User: The target, a GAF domain-containing protein from Cladophialophora, is: MYHALPPAVAPQAAGVNWAGFYVRDPAAPATRLVLGPFMGKVACQTITLGKGVCGTAAAAAPAGDDGAPGKSLVVPDVEAFPGHIACDGDTKSEIVVPIRAGGKVVGVIDIDCTQLNGFDEQDREGLEKVAALLGSSCDW
The starting minibinder is: SKVLEKLLELLDDLIDDPDAKEEEKRYVREAAEAAEEGDEDERERELRAALALIVAYLEWRRKKR
Where do they meet?

Model: Binder helix 3 lies across a hydrophobic patch including target F21, P37, M39, I109 and L134, ending near the acidic D120 and D123. Helix 1 rests against target L133, and helix 2 faces the target's N-terminal loop. All structures and binding outcomes here are computed, not measured.

User: Call the best design so far the template. Does A34→W/G38→R/R48→Y leave computed binding increased, decreased or unchanged?

Model: Increased, by prediction, so this mutant becomes the template. A34 only grazes target V9, whereas W34 covers L5, P6 and V9. R38 and Y48 both add hydrogen bonds to target H3, and Y48 keeps the arginine's contacts with L5 and P37. Together they probably hold the N-terminal loop better.

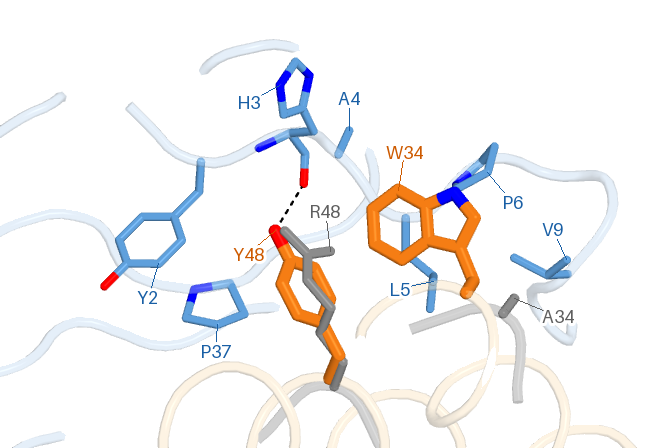
R48→Y and A34→W by target H3, L5 and P6, with old side chains gray, new ones orange and target residues blue. Throughout, dashed lines are the polar contacts of just the one model drawn; the discussion ignores those that don't recur across predictions.

User: Relative to the template, would W34→L/L51→F/R62→F be expected to raise or lower binding?

Model: Lower it sharply, most likely. L34 keeps only target P6, and F62 cannot make arginine's hydrogen bonds to the backbone of target A14 and G118. F51 touches more residues than leucine but may crowd the strands.

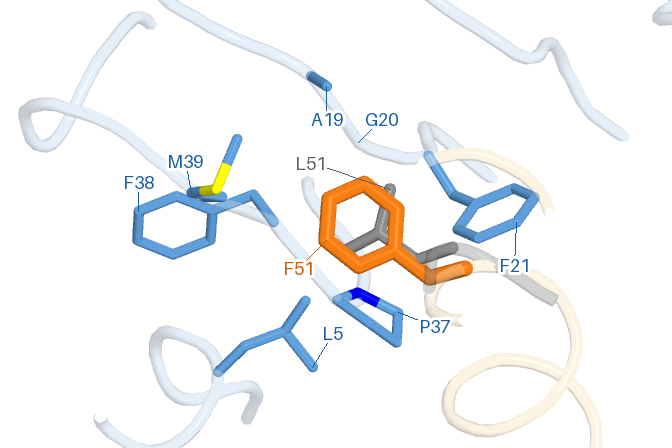
L51→F by target A19, F21 and M39.

User: Is modelled binding impaired by E40→D/L47→V/R62→H?

Model: Yes, it is predicted to be. The shorter V47 loses target L134 and W140, and H62 loses both backbone hydrogen bonds. Either could matter, while position 40 makes no lasting contact.

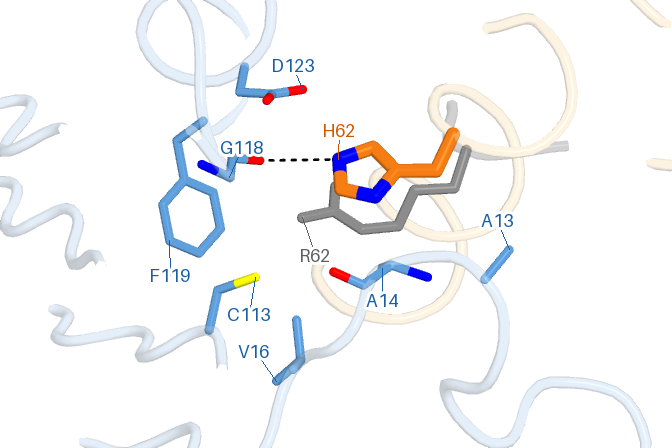
R62→H by target A13, A14 and G118.

User: How would you classify the expected effect of E30→R/E44→T/V55→M on binding?

Model: As a predicted increase, making this the template. R30 settles against target V9 and T44 against Y2. The longer, flexible M55 keeps target P11 and M39 while trading Q12 for V16, which plausibly suits this nonpolar patch, though no mutation earns the credit alone.

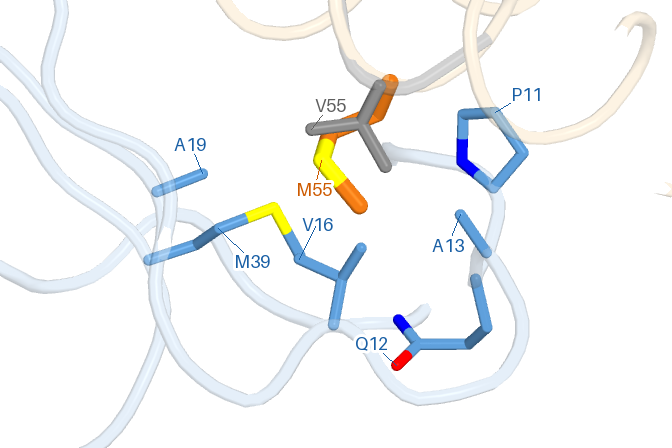
V55→M by target P11, V16 and M39.

User: Would V3→F/W34→F/R43→W be expected to raise or lower binding?

Model: Neither; it likely stays about the same, and the template stands. F3 and W43 spread over more of the target, but F34 gives up target H3, A4 and V9. Gains and losses may cancel.

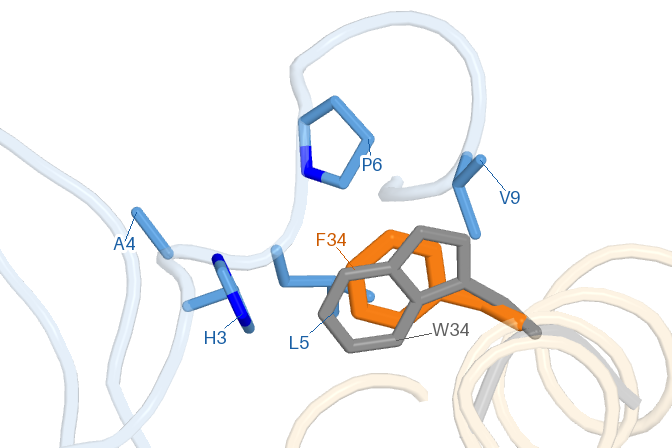
W34→F by target L5, P6 and V9.

User: Is L10→Y/L51→F/M55→W expected to impair binding?

Model: Yes, severely in the prediction. Y10 loses target L133, F51 loses L5 and F38, and W55 loses P11, though each finds new partners. Two large rings against target A19 and M39 may be more than the space allows.

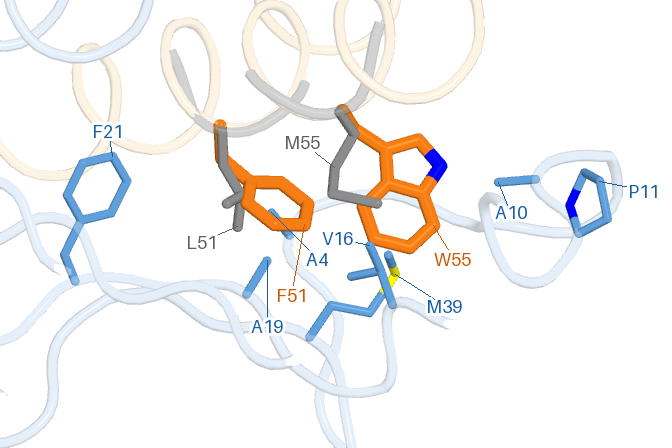
M55→W and L51→F by target V16, A19 and M39.

User: Is predicted binding increased, decreased or unchanged with Y27→D/Y48→K/Y57→F?

Model: Decreased, as modelled. D27 loses target V9 and A10. K48 and F57 still touch the target but lose hydrogen bonds to its backbone at H3 and Q122, suggesting that those tyrosine hydroxyls are useful.

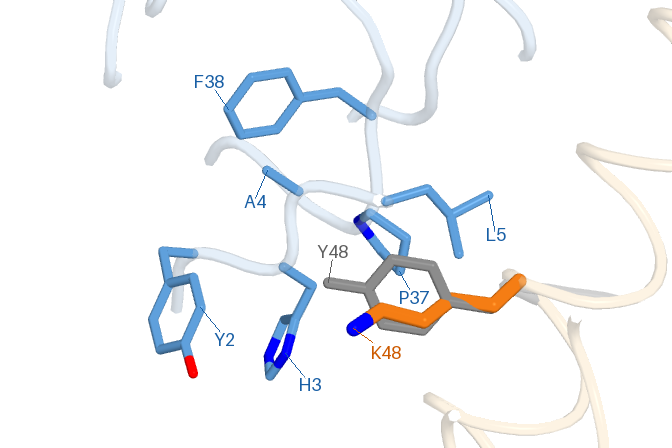
Y48→K by target H3, L5 and P37.

User: Is the Y48→E/I54→M/R61→K mutant predicted to bind more or less tightly than the template?

Model: Much less tightly, as modelled. E48 loses the bond to target H3 and puts a charge against nonpolar L5 and P37. M54 keeps isoleucine's partners and adds target F21, while K61 keeps both salt bridges but loses target Q122. The blame cannot be apportioned.

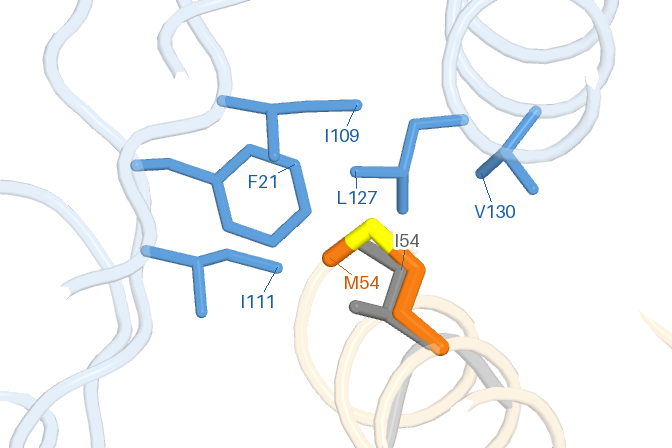
I54→M by target F21, I109 and V130.

User: Is computed binding weakened by R30→K/R38→D/L47→Y?

Model: Yes, a large drop is predicted. Y47 trades target L134 for C138, and binder R43 stops resting on C138 and W140. A bulky, polar-tipped ring may disturb this hydrophobic pocket. K30 keeps target V9, and position 38 has little contact in either model.

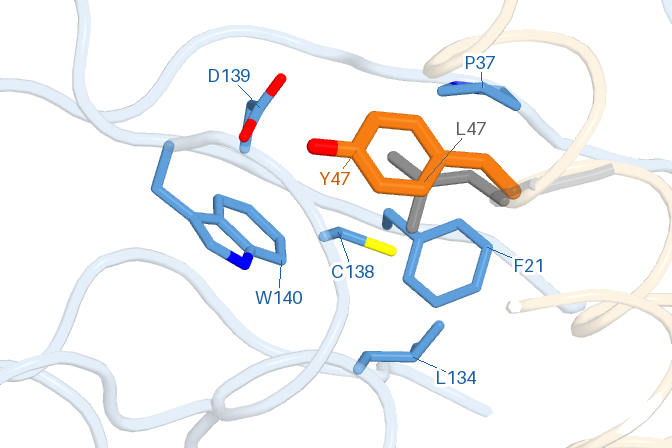
L47→Y by target F21, L134 and W140.

User: Classify the expected effect of Y27→E/L47→W/R62→N on binding.

Model: Decreased, by prediction. W47 exchanges target L134 for V23, and binder R43 again loses its packing, consistent with crowding. E27 retains only target P11, and N62 only the hydrogen bond to target A14.

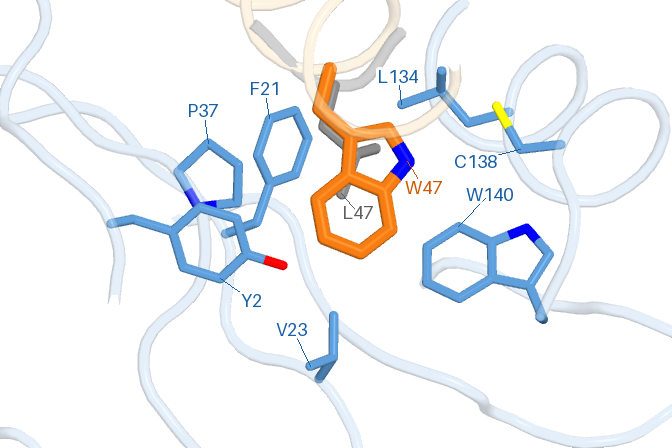
L47→W by target V23, L134 and W140.

User: Is E24→D/T44→V/R65→S predicted to raise or lower binding?

Model: Neither, most likely, so the template stays. V44 meets target Y2 as the similarly shaped threonine does, and position 24 remains marginal. S65 gives up salt bridges to target D120 and D123, which suggests they contribute little.

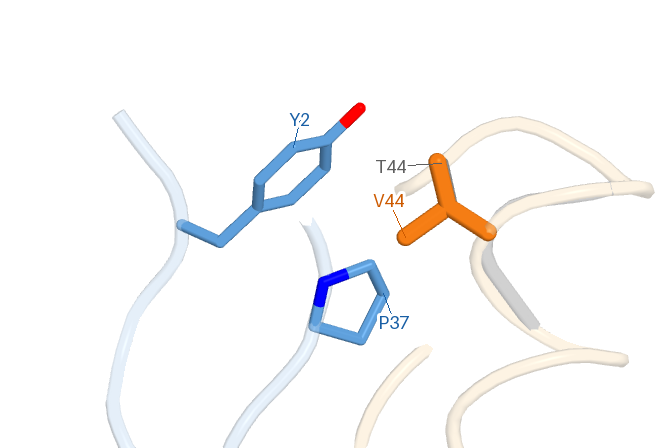
T44→V by target Y2 and P37.

User: Does modelled binding suffer with K6→E/R30→K/L53→F?

Model: Yes, it is expected to. The contacts explain little: E6 keeps target L133 and S137, K30 keeps V9, and F53 sits more fully on V130. Binder D13 does lose its salt bridge to target K129, but that may be incidental.

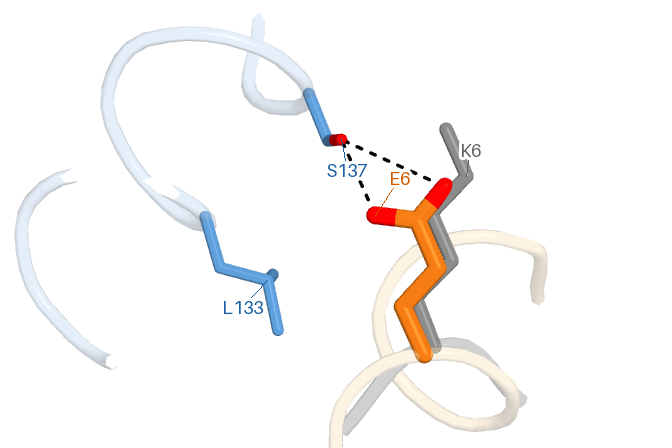
K6→E by target L133 and S137.

User: Is Y27→V/A31→K/L51→H expected to increase binding, decrease it or leave it unchanged?

Model: It decreases computed binding. V27 loses the tyrosine's hold on target V9, A10 and P11. K31 stays on target L5, but binder W34 loses H3 and V9. H51 bonds to the backbone of target A19, which may not repay burying a polar ring.

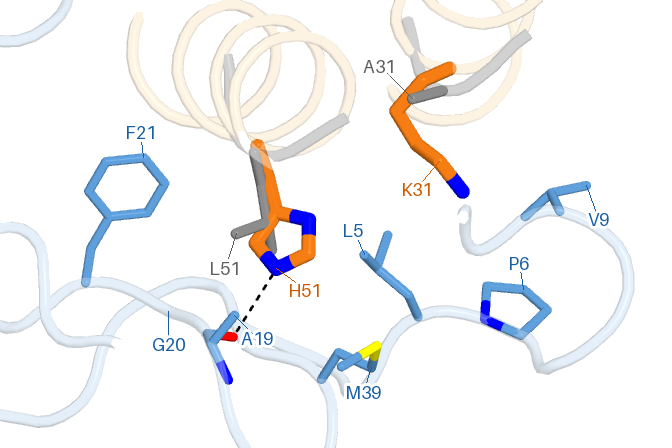
L51→H and A31→K by target L5, A19 and F21.

User: Against the template, would L10→A/Y48→V/L51→Y be expected to raise or lower binding?

Model: Lower it, most likely. Binder A10 is too short to cover target K129 and V130, and V48 cannot make the bond to target H3. Y51 reaches further along the target's loop, apparently without making up the difference.

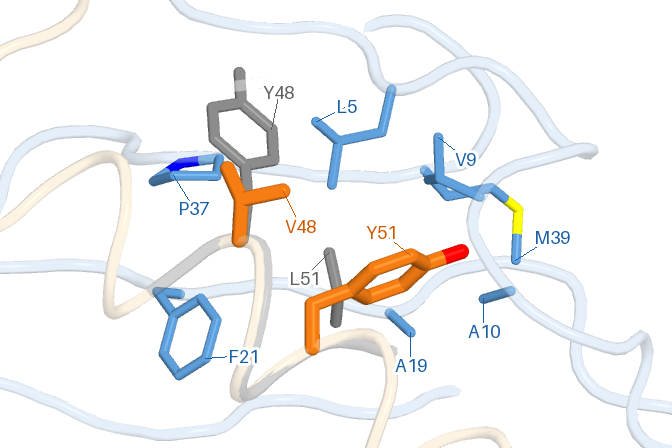
L51→Y and Y48→V by target L5, F21 and P37.

User: Is computed binding impaired by Y27→P/A31→S/R38→L?

Model: Yes, according to the prediction. P27 keeps only target P11, and proline may also strain helix 2. S31 adds a hydrogen bond to the backbone of target V9, though serine favors a helix less than alanine. L38 merely brushes target H3.

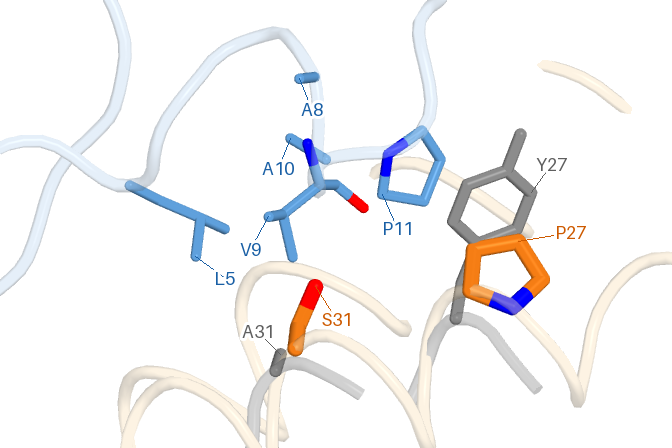
Y27→P and A31→S by target L5, V9 and P11.

User: How would you classify expected binding after E24→S/Y27→L/R61→Q?

Model: As increased in the prediction, so this becomes the template. The mutated positions do not explain it: S24 is out of contact, L27 keeps only target P11, and Q61 loses salt bridges to target D120 and D123. Elsewhere, binder I54 gains target I111 and binder L58 gains F119 and L127, so helix 3 may seat more snugly.

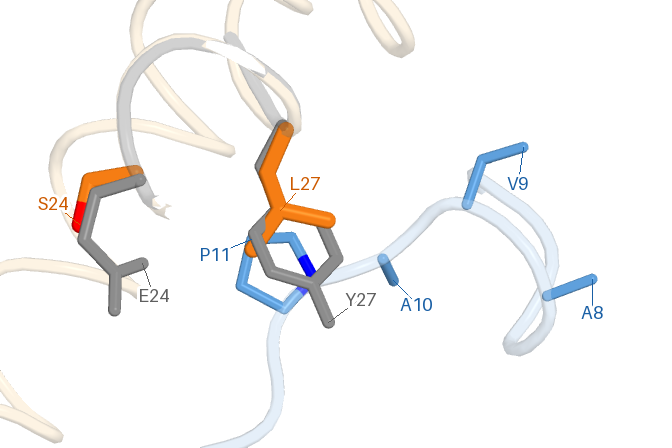
Y27→L and E24→S by target V9, A10 and P11.

User: Is L27→K/L47→V/L51→D predicted to strengthen or weaken binding?

Model: Weaken it greatly, most likely. V47 again loses target L134 and W140, while D51 loses A19, F38 and M39. Burying a carboxylate beside target F21 is probably costly. K27 still touches target P11.

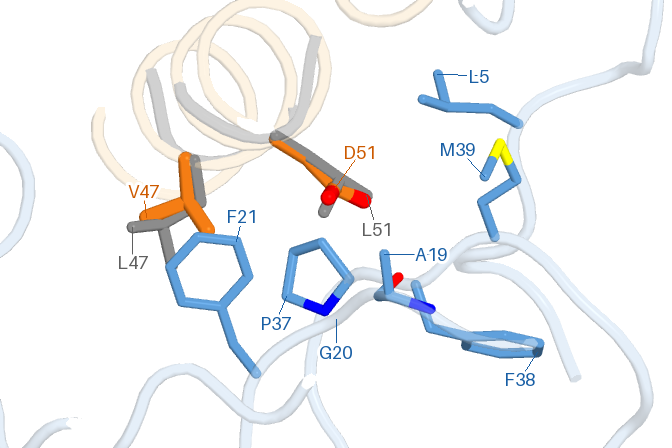
L51→D and L47→V by target F21, P37 and M39.

User: Is E40→D/L51→A/A56→V expected to impair binding?

Model: No, predicted binding is preserved, and the template stays. A51 gives up most of leucine's contacts, but V56 meets target P11 and binder M55 reaches A19, perhaps compensating. D40 remains off the interface. A small nonpolar residue at 51 seems easier to accommodate than a ring or a charge.

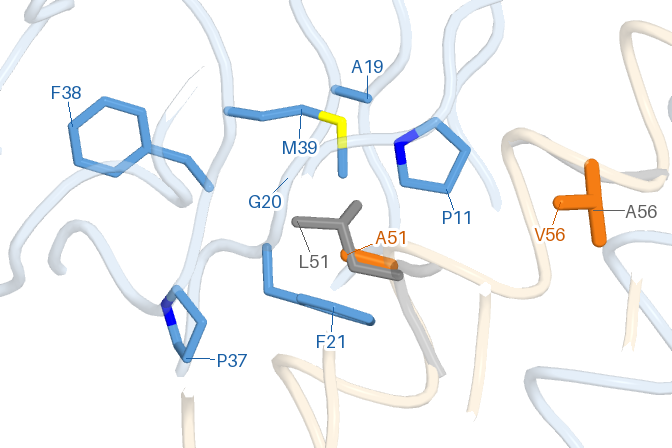
L51→A and A56→V by target P11, F21 and M39.

User: Is predicted binding increased, decreased or unchanged by L27→V/A50→L/M55→I?

Model: Greatly decreased, as modelled. The branched I55 loses target Q12, A13 and V16. L50 adds target F21 and V130 but may push on its neighbors, since binder L47 loses W140. V27 keeps target P11.

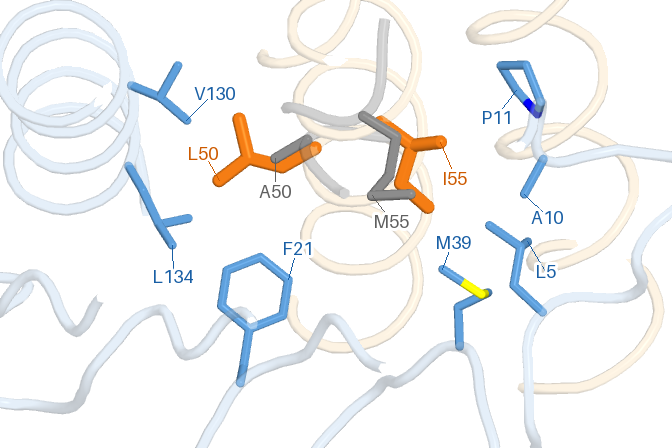
M55→I and A50→L by target P11, F21, M39 and L134.

User: Which design is best overall?

Model: The one carrying E24→S/Y27→L/E30→R/A34→W/G38→R/E44→T/R48→Y/V55→M/R61→Q, which is predicted to bind far better than the start, with a confidently modelled interface.
Its sequence is: SKVLEKLLELLDDLIDDPDAKEESKRLVRRAAEWAEERDEDERTRELYAALALIMAYLEWQRKKR

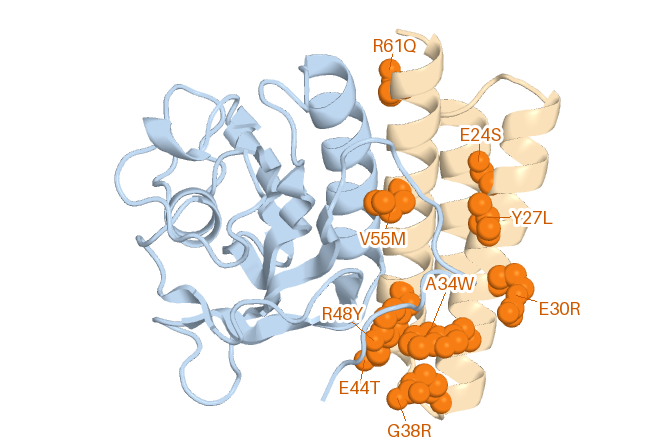
The final complex, with the target pale blue, the binder pale orange and side chains that differ from the start as orange spheres.

User: What does this target want from a binder?

Model: The predictions favor a closely fitted aliphatic face on helix 3: L47 against target F21 and W140, a small A50, L51 over the strands, I54 and L58 around target I111 and L127, and a flexible M55 reaching target V16. Binder L10 extends that face, while L27 and the broad W34 cover the N-terminal loop. Around this core, they favor Y48, Y57 and R62, whose side chains can hydrogen-bond to the target's backbone. Salt bridges from either 61 or 65 appear dispensable.

Because the mutations come in groups, each preference is an inference. With that limit, the predictions argue against rings or valine at 47, rings or a charge at 51, extra bulk at 50, tryptophan or isoleucine at 55, and replacements that forfeit the backbone hydrogen bonds at 48 and 62.